Student: The target is an SH3 domain-containing protein from Lentibacter algarum.

Target sequence: MRGTILPVTLILMLASSCGKLTTEHTSVVGTGPDELLKLRAGPGLGYRVTLGLPEGTMLNRLDCVTEIGWCRVSLEAAPQITGFVSADYLSAH

Starting nanobody: QLQLVESGGGLVQAGGSMRLSCAASRNIANMVVGWHRQAPGKQRELVAKIVRDYPAYADSVKGRFTISRDNTKNTVYLQMNSLKVEDTAVYYCAAKSQEDPETYWGQGTQVTVSS

Backbone model:
Amino acid sequence: MRGTILPVTLILMLASSCGKLTTEHTSVVGTGPDELLKLRAGPGLGYRVTLGLPEGTMLNRLDCVTEIGWCRVSLEAAPQITGFVSADYLSAH
Amino acid sequence: QLQLVESGGGLVQAGGSMRLSCAASRNIANMVVGWHRQAPGKQRELVAKIVRDYPAYADSVKGRFTISRDNTKNTVYLQMNSLKVEDTAVYYCAAKSQEDPETYWGQGTQVTVSS
Repeated sequence: MRGTILPVTLILMLASSCGKLTTEHTSVVGTGPDELLKLRAGPGLGYRVTLGLPEGTMLNRLDCVTEIGWCRVSLEAAPQITGFVSADYLSAH
Repeated sequence: QLQLVESGGGLVQAGGSMRLSCAASRNIANMVVGWHRQAPGKQRELVAKIVRDYPAYADSVKGRFTISRDNTKNTVYLQMNSLKVEDTAVYYCAAKSQEDPETYWGQGTQVTVSS
């Protein structure tokens, strides 16, 4: 039991540091006033649309599947809402 | 049903400049338009894209290349400055819309940068 405390503590500290060191803020751009960016249940046009995001919506970019151009995001105002969007409509910063 | 035609490629010395044009057969104002390049023996890579007024660039070209559009001419441009031998490639224009699974491609234009 004594040796487990030290390794577990180090792992937890590293995990905390990794998760909090960077935040990838982005926003919906390029849809214009008449189009919404589709938030989807998965990374592709075949996945169910769960929400429409107007231009200017603030997002956290969680990770991206670069080969297919989709990113997993959460809403900045409601971080429990997550989904996938086309990376083409995310601001560079 | 959308045709894209690239032009403006050719031979240029390192350190030089060149402007590529992508002319579209119809209005592309609401589409994502991008420039990709493929060097010999390499995979095609995104160089720059523009969605309405929002450009984005690959790290390798930031500060040297500028993408812009003129929607009255259905044309997207790539201004390439401070060219390097590593920029030698066939450059392709591509366009797509959010709801269309198809990406439309031009035939490409060769850019050759000599030292």

All structures and binding effects here come from computation, not measurement.

Could V32T boost the binder's affinity for the target?

Tutor: No, it is predicted to reduce binding. In the parent, meaning the best design so far, V32 of CDR1 rests against target D88 and Y89. Threonine is similar in size but trades a methyl for a hydroxyl, which may suit that packing less well. The candidate has no reliable modelled placement.

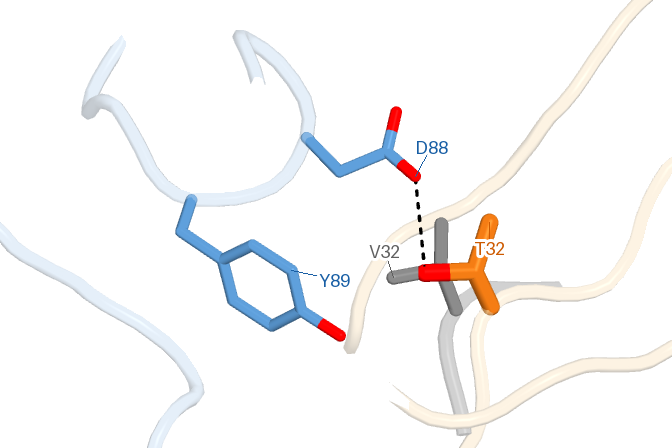
V32T beside target D88 and Y89, with the old side chain gray, the new one orange and target residues blue. The close-ups each come from a single predicted structure, whose polar contacts are dashed; the text goes by what most predictions agree on, which may be fewer bonds.

Student: Would K96A make the binder better?

Tutor: Probably not; the prediction looks worse. K96 in CDR3 forms a salt bridge with target D88. Alanine cannot pair with that acid, a plausible cause, though its own contacts are uncertain.

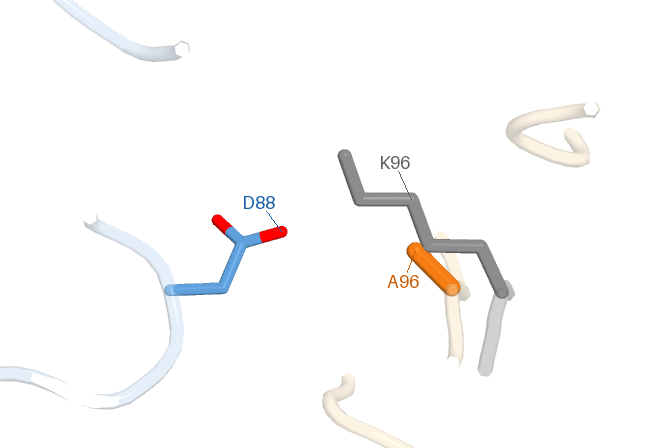
K96A with target D88.

Student: Does S97Y cost us anything in binding?

Tutor: Yes, much of the predicted binding is lost. S97 in CDR3 only grazes target Y89. A bulky ring might disturb the loop, but the candidate lacks a dependable bound structure to show this.

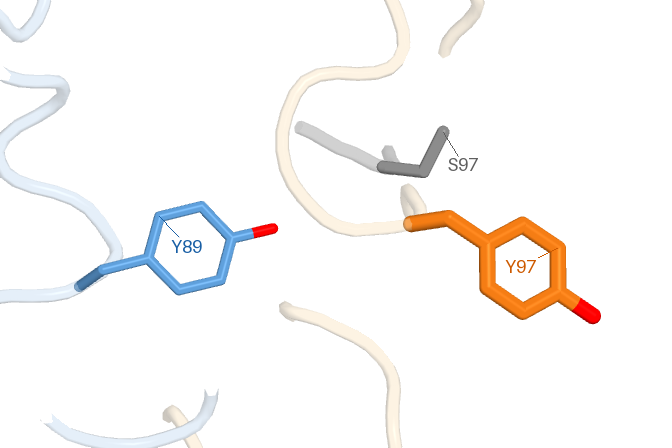
S97Y with target Y89.

Student: What's the likely effect of R52F?

Tutor: A large loss in computed binding. R52 in CDR2 lies along target G30, T31 and G32, hydrogen-bonding to the G30 backbone. Where phenylalanine would sit is unclear, but its ring cannot supply that bond.

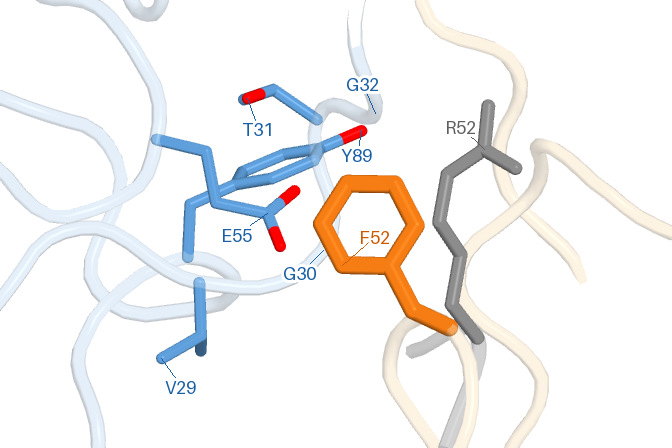
R52F laid onto the parent's pose, with target G30, T31 and G32.

Student: Does E99D weaken the interaction?

Tutor: No, the modelled interaction tightens, and this candidate becomes the parent. E99 in CDR3 forms salt bridges with target K38 and R40. The shorter aspartate keeps them and also nestles against K38. That closer fit seems to outweigh having the like charge of target E35 nearby.

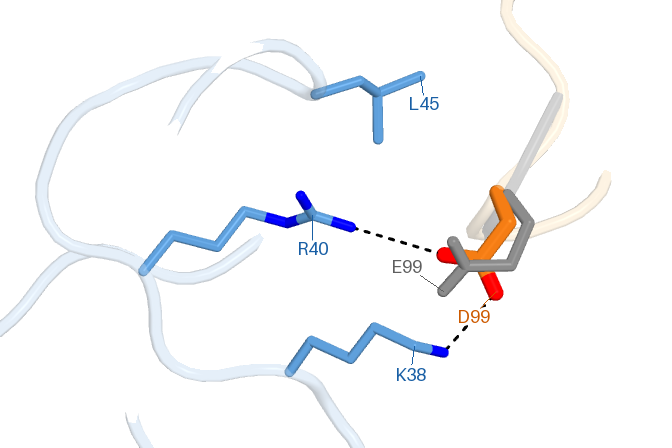
E99D with target K38, R40 and L45.

Student: Could R52K boost affinity?

Tutor: No, predicted binding falls sharply, and no clear binding mode emerges. Lysine keeps the positive charge, so charge alone seems insufficient. Arginine's flat, hydrogen-bonding guanidinium group probably fits the target backbone from G30 to G32 better.

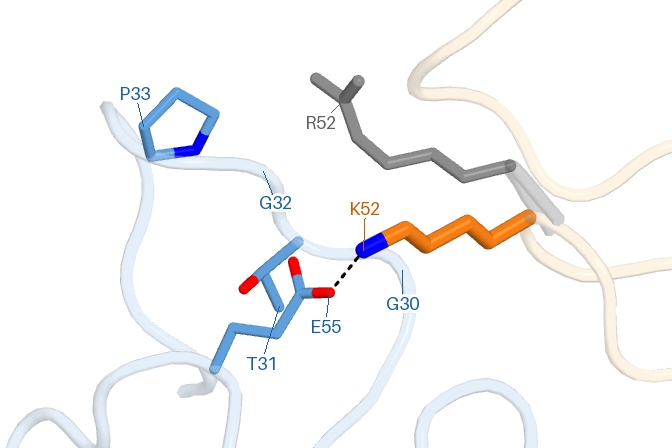
R52K with target G30, T31, G32 and P33.

Student: Would V32Y, R52L, Y54V and Q98W together make the binder better?

Tutor: Probably not; the prediction looks far worse, with the new contacts unresolved. In the parent, Q98 of CDR3 hydrogen-bonds to target E35 and the backbones of L36 and K38, while lying against L37 and Y89. Tryptophan is unlikely to reproduce that network. However, the other substitutions also alter contacting residues, so none can be blamed alone.

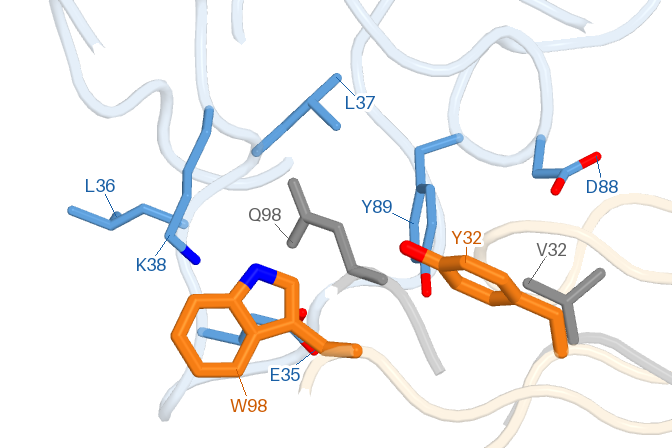
Q98W and V32Y laid onto the parent's pose, with target E35 through K38, D88 and Y89.

Student: Does Y54K cost us any binding?

Tutor: Yes, a large loss is expected. Y54 in CDR2 leans on target V29 and G30. A flexible, charged lysine is presumably a poor replacement for the ring's broad surface, although its position cannot be pinned down.

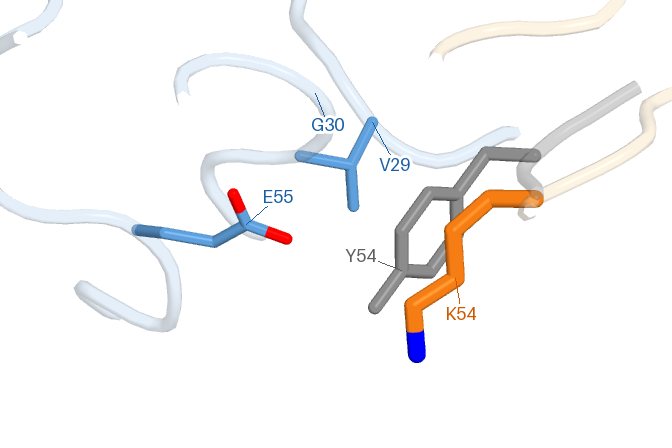
Y54K with target V29, G30 and E55.

Student: What's the likely effect of combining S97R, D99P, D100R and P101V?

Tutor: A steep drop in predicted binding, without a trustworthy complex. This rewrites much of CDR3, removing the acid that pairs with target K38 and R40 and the proline that rests on target L45. The added arginines may also repel that basic patch, but the effects cannot be separated.

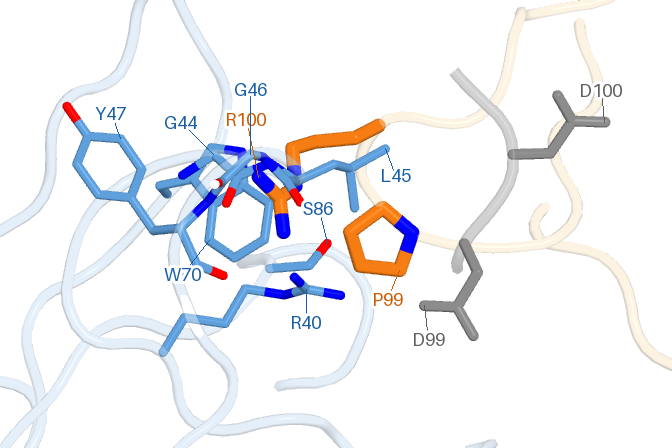
D99P and D100R laid onto the parent's pose, with target R40, L45 and Y47.

Student: Does N30K weaken the interaction?

Tutor: No, it is predicted to tighten, and the substitution is carried forward. N30 in CDR1 has no consistent partner, whereas lysine reaches target D34 to form a salt bridge. Binder R52 also gains a bridge to D34, suggesting that this acidic loop welcomes positive side chains.

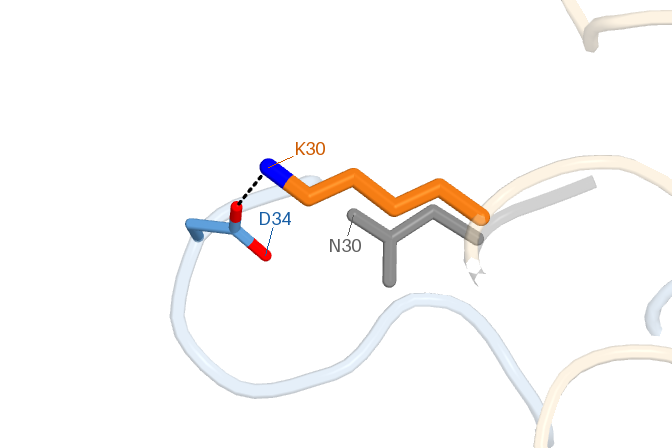
N30K with target D34.

Student: Could K30N, R52N, Q98L and D99F together boost affinity?

Tutor: No, computed binding is greatly reduced. The candidate gives up the charges that pair with target D34, K38 and R40, along with glutamine's hydrogen-bonding amide. Its arrangement is uncertain, but the added hydrophobic surface apparently cannot compensate for those combined losses.

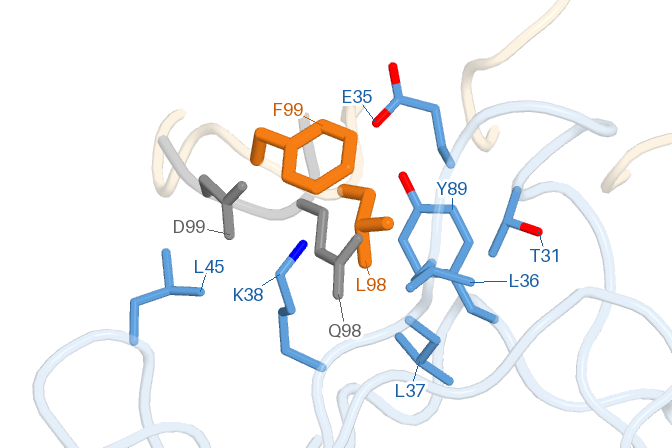
Q98L and D99F with target E35 through K38, L45 and Y89.

Student: Would S97F make the binder better?

Tutor: Probably not; it is predicted to be worse. Like serine, phenylalanine only brushes target Y89, so its bulk adds no useful contact. Meanwhile binder D99 loses its packing against target K38, hinting that the ring shifts CDR3.

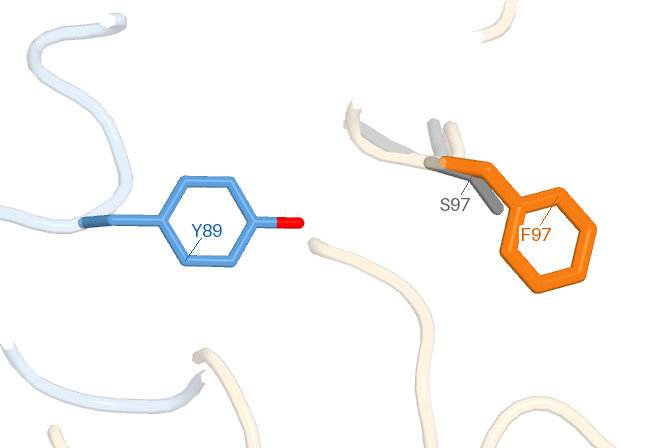
S97F with target Y89.

Student: Does R52E cost us anything?

Tutor: Yes, predicted binding suffers badly, and the nanobody has no well-defined position. The parent's R52 now hydrogen-bonds to the backbones of target G30 and T31 and pairs with D34. Glutamate cannot donate those bonds and would probably repel D34.

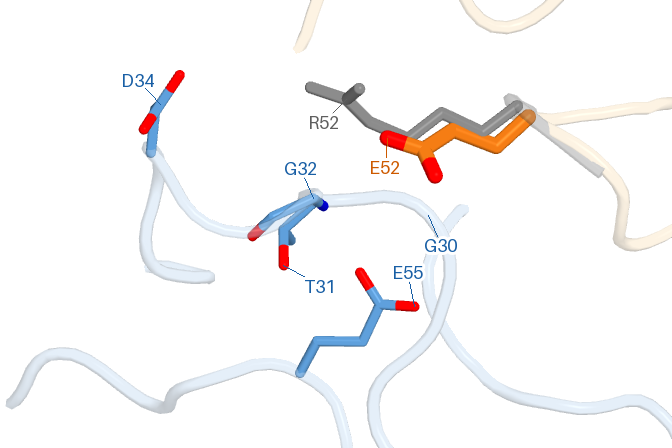
R52E with target G30, T31, G32 and D34.

Student: What's the likely effect of E102N?

Tutor: No real change is predicted, so the parent stays. Neither residue holds a steady contact with the target from this CDR3 position, which may be why its charge matters little.

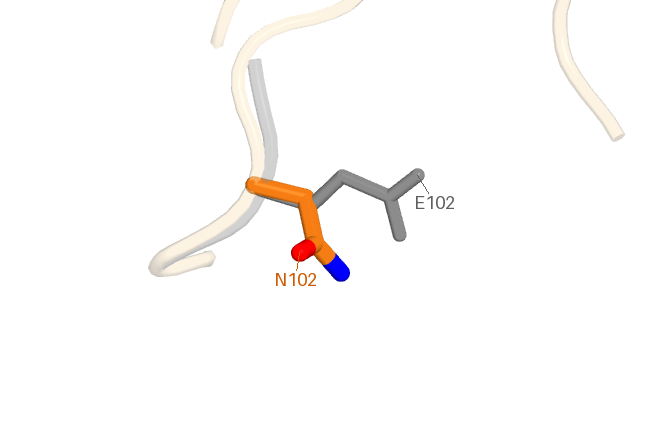
E102N, with no target residue near enough to draw.

Student: Does V51Y weaken the interaction?

Tutor: Yes, the modelled interaction weakens greatly. V51 in CDR2 tucks against target G30 and Y89. Tyrosine may be too large for that space, though the resulting structure is too uncertain to confirm a clash.

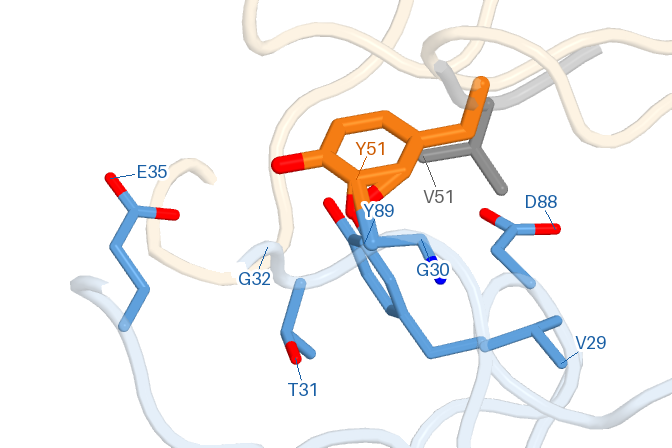
V51Y with target G30, E35, D88 and Y89.

Student: Could K30Y, V51R, R52I and Q98I together boost affinity?

Tutor: No, far weaker binding is expected, with no convincing fit. Target D34 loses its positive partners, a long arginine replaces the compact valine beside target Y89, and isoleucine lacks glutamine's amide. Any of these could contribute.

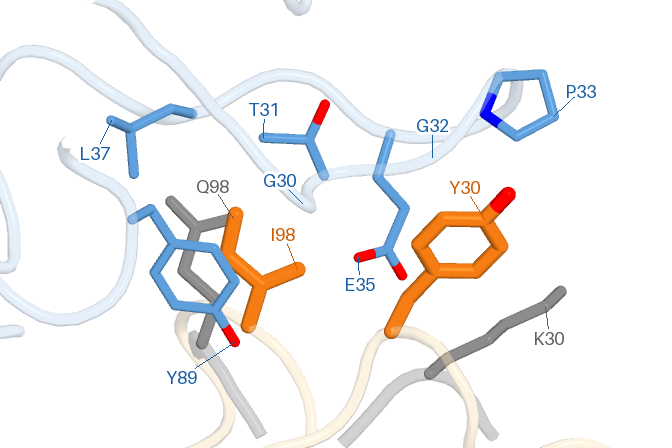
Q98I and K30Y with target G30 through P33, E35, L37 and Y89.

Student: Would K30N, D53T, A56S and Q98E make the binder better?

Tutor: Probably not; the prediction looks much worse and leaves the geometry unsettled. D53 and A56 in CDR2 have little contact with the target. Likelier causes are losing lysine's bridge to target D34 and placing glutamate beside target E35, but neither is isolated here.

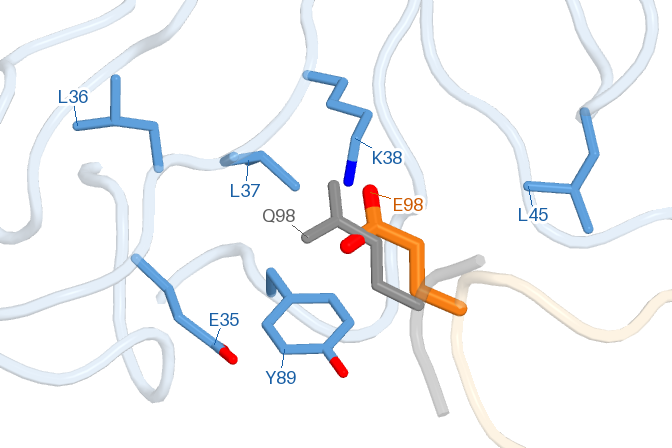
Q98E with target E35 through K38, L45 and Y89.

Student: Does combining I28T, P55T, S97A and E102N cost us any binding?

Tutor: No, predicted binding improves, and all four are kept. Position 28 in CDR1 and position 102 in CDR3 still lack steady contacts. Alanine at 97 skims target Y89 as serine does, while P55T in CDR2 gives up a faint touch on target A92.

The larger changes are indirect. Binder Y54 leaves target G30, settles against S91 and hydrogen-bonds to the A92 backbone. Binder R52 gains a salt bridge with target E35, while binder K49 loses its bridge to target D88 and its bond to the A87 backbone. The loops may be settling into a better fit, but no single substitution earns the credit, and E102N alone looks neutral.

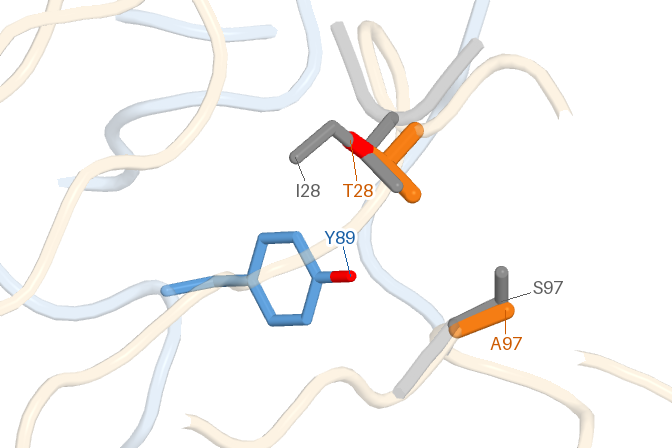
S97A and I28T with target Y89.

Student: Which design is best overall?

Tutor: That candidate, which carries I28T, N30K, P55T, S97A, E99D and E102N. It is predicted to bind far better than the start, with moderate confidence in its interface.

Final sequence: QLQLVESGGGLVQAGGSMRLSCAASRNTAKMVVGWHRQAPGKQRELVAKIVRDYTAYADSVKGRFTISRDNTKNTVYLQMNSLKVEDTAVYYCAAKAQDDPNTYWGQGTQVTVSS

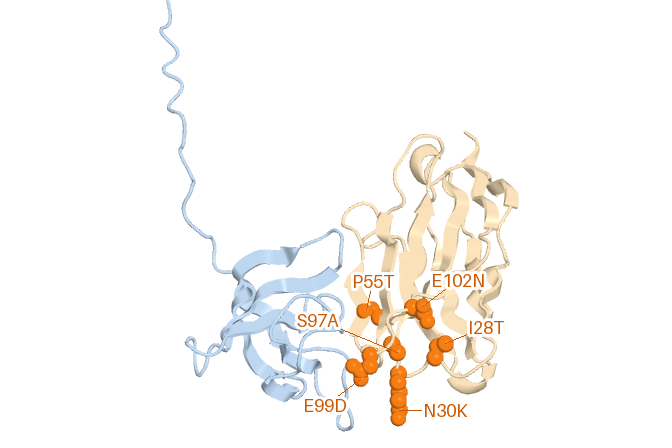
The final complex, with the target pale blue, the binder pale orange and side chains that differ from the start as orange spheres.

Student: What does this target want from a binder?

Tutor: The predictions favor charges matched to each patch. On the binder, lysine at 30 and arginine at 52 face target D34, with the arginine also reaching E35 and following the backbone from G30 to G32. Aspartate at 99 suits the strand residues K38 and R40 of the target better than glutamate does. Lysine at 96 is favored over alanine in the starting design, although its salt bridge is not among the final contacts.

Around target Y89, they favor compact valines at binder positions 32 and 51. Binder Y54 supplies a ring against target V29 and S91. Binder Q98 and P101 also look worth keeping, for hydrogen bonds around target E35 and packing on target L45 respectively, though both are only changed alongside other residues.

They disfavor replacing binder R52, even with lysine, putting aromatic bulk at 51 or 97, and changing several contacting residues at once. The predicted gains come from preserving that core while adjusting side-chain length and the positions around its edge.